A tryptophan on a helix of the target, an MmcQ/YjbR family DNA-binding protein from a Gemmatimonadota bacterium, marked one end of the binding site. Beside it lay a hydrophobic patch and an exposed strand edge.

Target sequence: MPSFLLNGRFLARFRDNDTVLVLQLATISERDVLMELDPRAFFFTEHYRNYPAVLVRLAEVARPLLIDVVREAWRHVASLPPPRPRKKPARGRKRRERSRGPAAA

Starting minibinder, 65 residues: QDEELERLLRSGDGGASREEAELIFRYVFAYETERLGRPEPLEFVELSPEEARRFPGAFPPPDEQ

Backbone model:
């Protein structure tokens, strides 16, 4: 699925035969504001109810608004710390006491 | 040329094509990278289904609509 990633984090993707853009937001409240501003262009589906993203009908959105929304989404994602590697819990202390035999193999 | 691209991109009121949306992302990237003074990698990639599961917004829509 064609997607824009910014610094390894999800920013946006196309869906529905390139007619809809899924765009990462900072908050669900921002989605609500956009939907009040232009309910023909901005919406969400049930999958995104509790996820801060908005769906944009590209044929309906005014380009100046799309530029502004993309810029704000970019700034939000760019402000996040780099994605964490998949790390174990707290360092060094994780249940060493439970392992009594030779640790390595 | 950047000012001309921004003017062209902002002049629409009949929506954006997929190609115009891509240009908007690349324009915003170039502008913000210069403003911040450091590169932030923007990638346009085809995610596999396994990779997409790591990004809730990147999931393909359910078959239900």
């Amino acid at each position: 699925m064609p997607s824009f990633l910014l610094n390894g984090r999800f920013l946006a993707r196309f869906r529905d035969n390139d007619t809809v853009l899924v765009l990462q937001l900072a908050t669900i409240s921002e989605r609500d504001v956009l939907m009040e501003l232009d309910p023909r262009a901005f919406f969400f589906t049930e999958h995104y109810r509790n996820y801060p993203a908005v769906l944009v009908r590209l044929a309906e959105v005014a380009r100046p608004l799309l530029i502004d929304v993309v810029r704000e989404a970019w700034r939000h994602v760019a402000s996040l710390p780099p994605p964490r590697p998949r790390k174990k819990p707290a360092r060094g202390r994780k249940r060493r006491e439970r392992s009594r035999g030779p640790a390595a193999a | 040329q950047d000012e001309e691209l921004e003017r062209l991109l902002r002049s629409g009121d009949g929506g954006a094509s997929r190609e115009e949306a891509e240009l908007i992302f690349r324009y915003v990237f170039a502008y913000e990278t210069e403003r911040l003074g450091r590169p932030e990698p923007l990638e346009f990639v085809e995610l596999s289904p396994e990779e997409a599961r790591r990004f809730p917004g990147a999931f393909p829509p359910p078959d239900e609509q």

All structures were computed, and the effect of each change was judged from a model's assessment of the interface, not measured.

At the start, the binder's second helix crossed the patch to reach target Trp74, its strand paired with the target's N-terminal strand, and its tail lay against target Phe10 and Arg13. Each variant was made from the best design so far, called the baseline, and compared with it.

## A16V and F25L

Binder Ala16, in a loop, shared a backbone hydrogen bond with target Leu58, while Phe25, on the second helix, sat among target Phe4, Leu11, Ala12, Leu21, Leu23 and Val70. Changing both left computed binding about level, and the baseline stayed. Leu25 gained target Phe14 but lost Leu11, Leu21 and Leu23, while Val16 added contact with target Val61, Arg63 and Leu66. The effects may have offset each other.

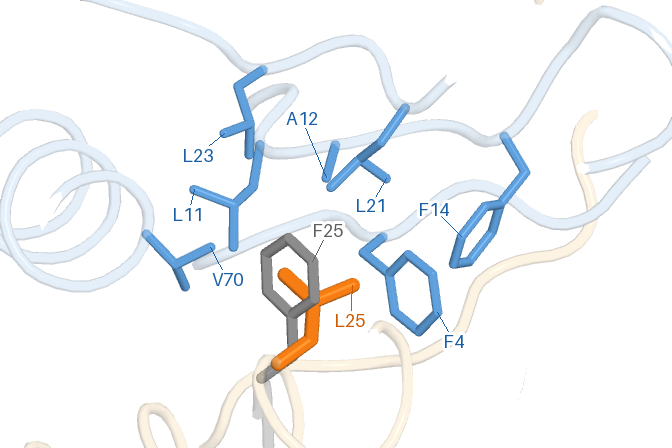
F25L, with the old side chain gray, the new one orange, and target residues including Phe4, Phe14 and Val70 blue. Only one of the repeated predictions is pictured each time, with dashes for its possible hydrogen bonds; the description keeps to bonds found in a majority of the models.

## A58E

In the binder's tail, Ala58 touched target Phe10 and hydrogen-bonded through its backbone to Arg13. Glutamate was predicted to be harmless, but was not adopted. It gave up those contacts for a salt bridge with target Arg9, apparently an even trade.

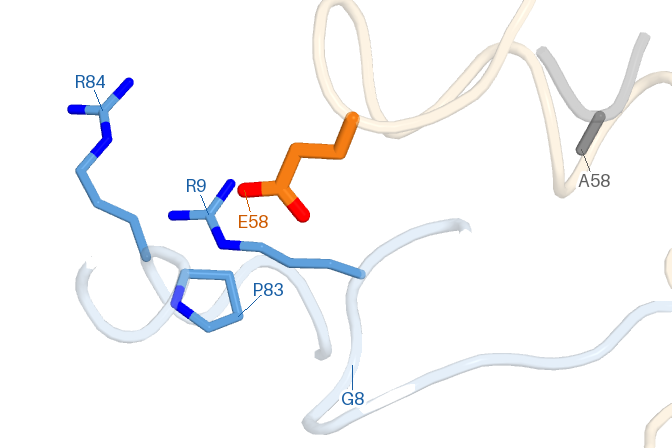
A58E, with the old binder laid onto the new pose, near target Gly8, Arg9, Pro83 and Arg84.

## F25W and P56S

Binder Phe25 occupied the hydrophobic patch, and Pro56 in the tail rested against target Tyr51. This pair was predicted to weaken binding and was dropped. The complex could not be modelled reliably, so the new contacts were unknown. Tryptophan may have been too bulky for the patch, but the serine's part could not be separated.

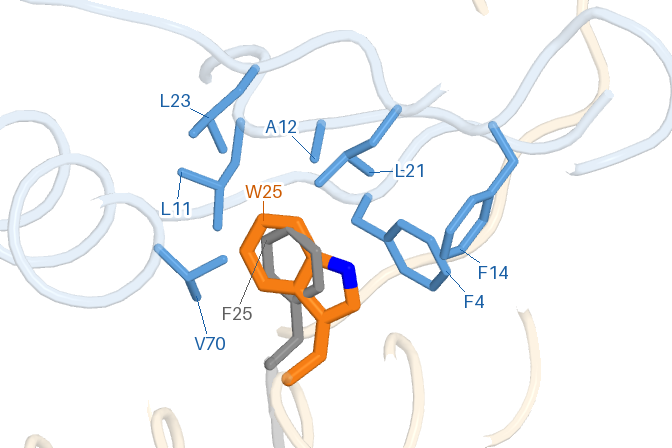
F25W among target Phe4, Leu11, Ala12, Phe14, Leu21, Leu23 and Val70.

## G57A

The backbone of binder Gly57, also in the tail, hydrogen-bonded to target Arg13 and Tyr48. With alanine, computed binding went up, and the variant became the baseline. Ala57 bonded instead to target His47 and touched Tyr51, while binder Ala58 picked up target Tyr48 and binder Phe59 met target Phe10. Alanine restricts the backbone more than glycine does, which may have settled the loop in a better-fitting arrangement.

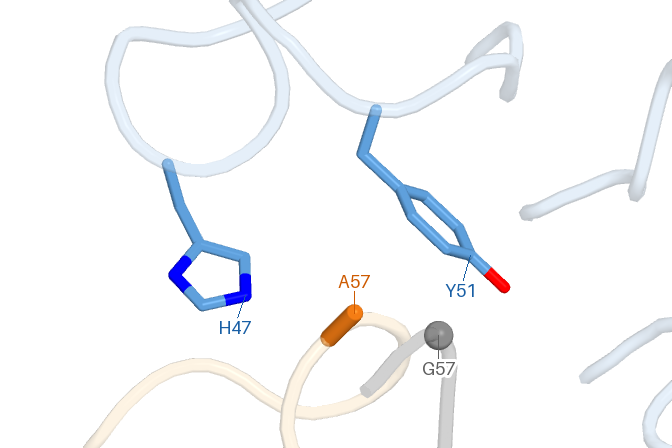
G57A, with the old binder laid onto the new pose, beside target His47 and Tyr51.

## A57F

The binder's new Ala57 offered only a methyl group to target Tyr51. Enlarging it to phenylalanine made no clear predicted difference, so alanine remained. Phe57 had the same partners, target His47 and Tyr51, suggesting that a small side chain was enough.

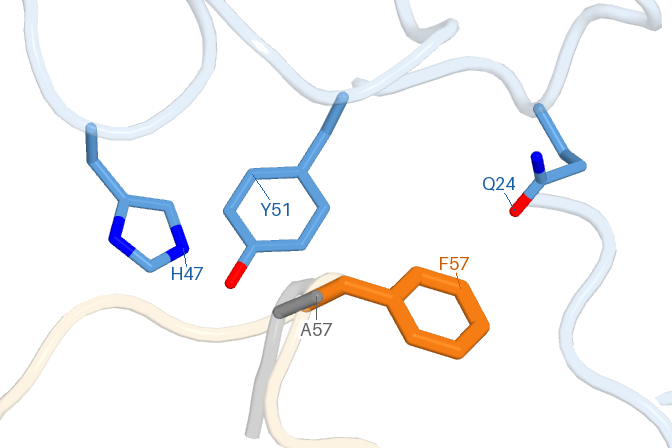
A57F beside target Gln24, His47 and Tyr51.

## E20S and I24V

On the binder's second helix, Glu20 formed a salt bridge with target Arg63, and Ile24 lay against target Leu66, Ile67 and Val70. Shortening both was predicted to be neutral, and neither change was kept. Ser20 had no steady partner, and Val24 no longer reached target Leu66. The lost interactions probably contributed little, as is common for exposed salt bridges.

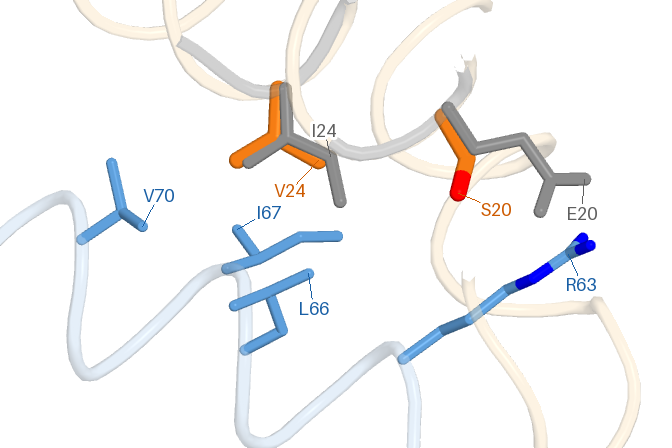
I24V and E20S with target Arg63, Leu66, Ile67 and Val70.

## P60T

Binder Pro60, in the tail, now leaned on target His47. Threonine left the modelled complex about as stable, and the baseline held. Thr60 hydrogen-bonded to target Arg13, but the loop lost its backbone bonds to target His47 and Tyr48. The tail seemed to have alternative arrangements of similar worth.

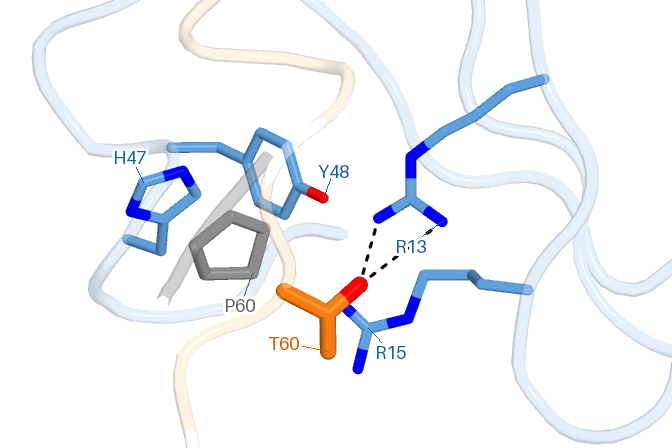
P60T with target Arg13, Arg15, His47 and Tyr48.

## G14R and F29N

Gly14, in the loop before the binder's second helix, only grazed target Ala59 and Val61, while Phe29 on that helix touched target Trp74. Together the changes were predicted to stabilize the complex, and both were carried forward. Arg14 formed a salt bridge with target Asp38, hydrogen-bonded to the Glu60 backbone and lay along Glu60 and Ala62. Asn29 stayed against target Trp74 and added a hydrogen bond to it, and binder Thr33 joined it at the ring. Either the charge pairing or the polar contact with the indole could have explained the gain.

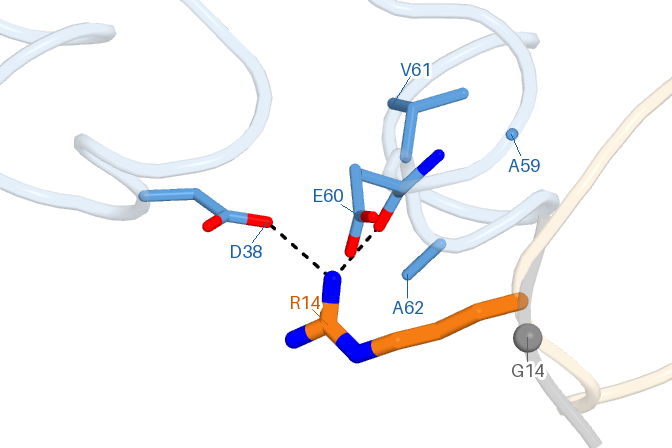
G14R with target Asp38, Ala59, Glu60, Val61 and Ala62.

## E20L and P41R

Binder Glu20 still paired with target Arg63, and Pro41, just before the binder's strand, touched target Asn7 and shared a backbone hydrogen bond with it. The result was a predicted gain, and both changes entered the baseline. Leu20 lay against target Arg63, presumably along its nonpolar stem. Arg41 kept the backbone pairing, and both its backbone and binder Glu40 gained hydrogen bonds to target Asn7. That extra bonding may have helped, though neither change was tested alone.

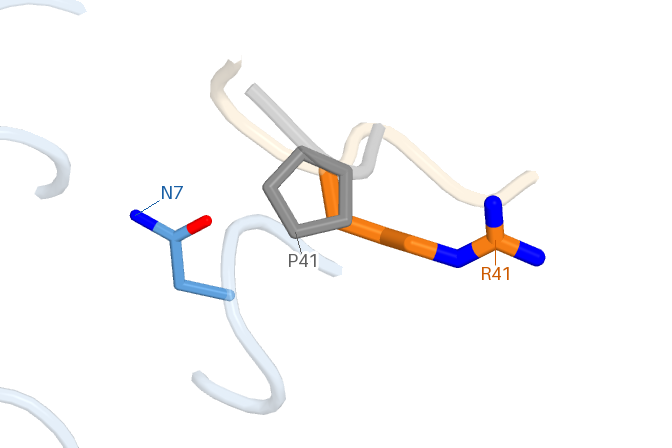
P41R beside target Asn7.

## E46L and L47S

At the end of the binder's strand, Glu46 touched target Met1 and Pro2 and hydrogen-bonded to the Met1 backbone. Binder Leu47 paired with that backbone too and touched target Ser3. Computed binding went down, and the variant was set aside. Leu46 retained only target Pro2. Although Ser47 added hydrogen bonds to target Met1 and Ser3, binder Phe55 came away from target Leu5, Arg9 and Phe10. The new polar contacts apparently could not replace the lost packing.

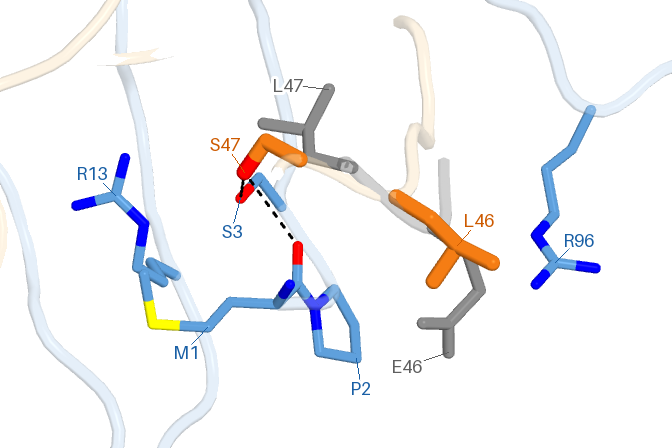
E46L and L47S with target residues including Met1, Pro2 and Ser3.

## L36D and L42Y

Leu36, late in the binder's second helix, touched target Trp74, and Leu42 in the strand contacted target Phe4 and Leu6. These changes were predicted to be harmful, so both leucines stayed. Asp36 found no lasting partner, and Tyr42 kept target Phe4 but lost Leu6. A short charged side chain and a larger, more polar ring may each have suited these hydrophobic surfaces poorly.

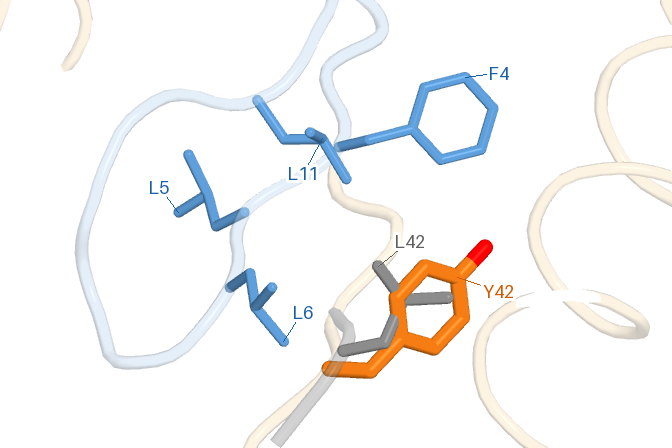
L42Y with target Phe4, Leu5, Leu6 and Leu11.

## E40F

Glu40, in the loop leading to the binder's strand, hydrogen-bonded to target Asn7 and touched Trp74. Phenylalanine was predicted to strengthen binding and joined the baseline. Its ring lay against target Trp74 and Ala78. Covering that nonpolar surface probably outweighed losing the hydrogen bond and binder Thr33's contact with the tryptophan.

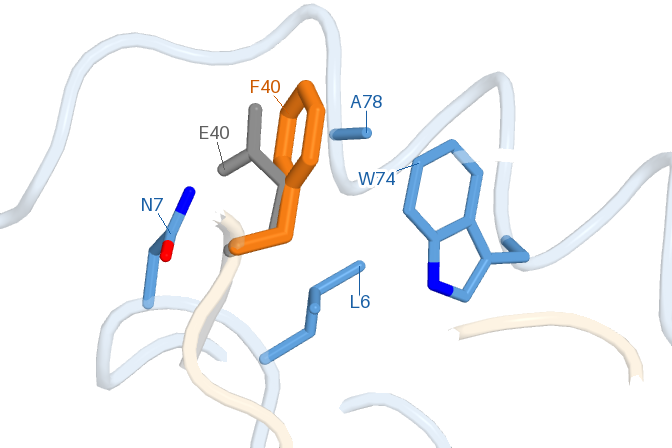
E40F with target Leu6, Asn7, Trp74 and Ala78.

## I24R

Binder Ile24 faced Leu66, Ile67 and Val70 on the target's helix. With arginine there, computed binding hardly moved, and isoleucine was retained. Arg24 touched only target Ile67. As with the earlier valine, this suggested that the position did not need all of its original packing.

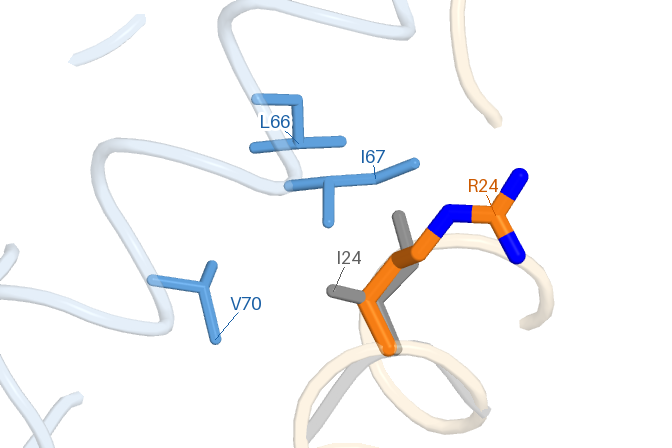
I24R with target Leu66, Ile67 and Val70.

## P56V and Q65E

In the binder's tail, Pro56 now just brushed target His47, and the terminal Gln65 had only marginal contact with target Met1, Arg15 and Asp16. The pair brought a predicted loss and was discarded. Neither new residue held a steady contact. Elsewhere, binder Pro49 and Ala52 left target Met1, and binder Leu42 left target Leu6. Proline may have helped shape the tail, but both variants that replaced it carried another change.

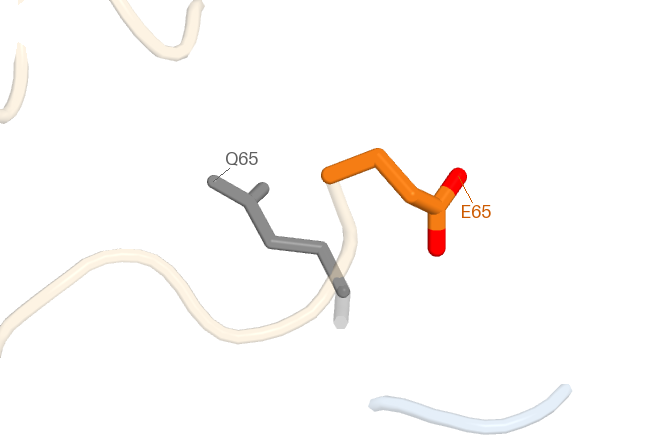
Q65E, with the old binder laid onto the new pose and no target residue near enough to draw.

## E6R and L47I

Glu6, on the binder's first helix, had no regular target partner, while binder Leu47 paired with the backbone of target Met1 and touched Ser3. This variant was predicted to destabilize the complex and was not kept. Arg6 likewise found no partner. Ile47 preserved the backbone bond but lost target Ser3, and binder Leu42, Ala52 and Phe55 lost target Leu6, Met1 and Leu5, respectively. Branching nearer the backbone may have disturbed the local packing, though an effect of the charge reversal could not be excluded.

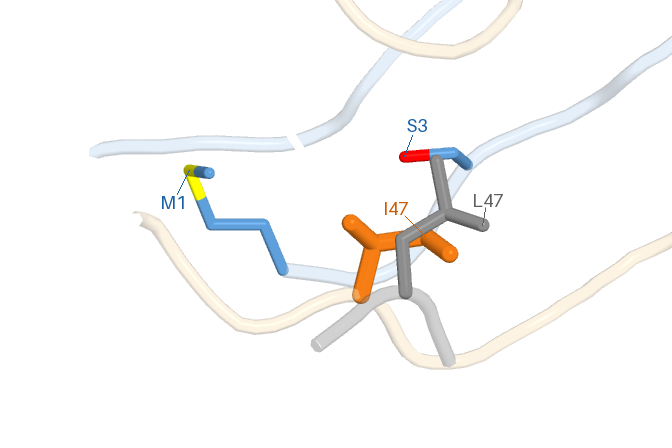
L47I beside target Met1 and Ser3.

## F25M

Binder Phe25 still held its original place in the hydrophobic patch. Methionine was predicted to be neither helpful nor harmful, leaving the baseline unchanged. Met25 kept target Phe4, Leu11 and Val70 but not Ala12, Leu21 or Leu23. Together with the leucine variant, this implied that a nonpolar side chain could serve here without an aromatic ring.

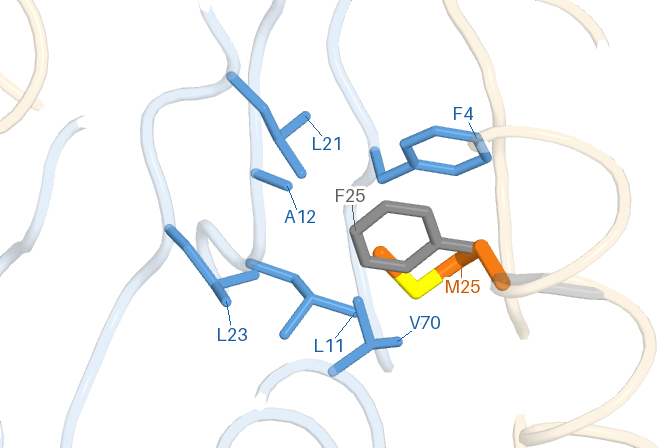
F25M among target Phe4, Leu11, Ala12, Leu21, Leu23 and Val70.

## The resulting design and what the target favored

The best design combined G14R, E20L, F29N, E40F, P41R and G57A, for a large predicted gain over the start and a confidently modelled interface.

Final sequence: QDEELERLLRSGDRGASRELAELIFRYVNAYETERLGRPFRLEFVELSPEEARRFPAAFPPPDEQ

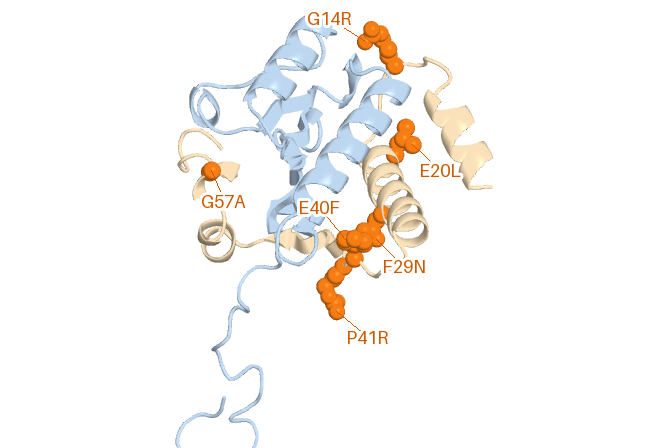
The final complex, with the target pale blue, the binder pale orange and the side chains that differ from the start as orange spheres.

The predictions favored a binder that laid a helix across the hydrophobic patch around target Phe4 and Val70 and paired a strand with the target's backbone from Met1 to Asn7. On the helix, binder position 25 suited phenylalanine and tolerated methionine or, alongside A16V, leucine. Position 24 was permissive, and position 20 did not need its salt bridge. Around target Trp74, the favored binder residues were Asn29 as a hydrogen-bond partner, nonpolar Leu36 and Phe40, the last supported by a single change.

Toward the edges, the predictions favored binder Arg14 within reach of target Asp38, Leu20 against target Arg63, and Arg41 with its backbone bonded to target Asn7, although each arrived in a paired change. In the tail, alanine at 57 was preferred to glycine, and more bulk added nothing clear.

The predictions argued for keeping binder Leu42, Glu46, Leu47 and Pro56, and for avoiding tryptophan at 25 and aspartate at 36. These cautions all came from double changes, but every predicted loss with a reliable structure gave up packing against the target's N-terminal strand, making that the surface most worth protecting.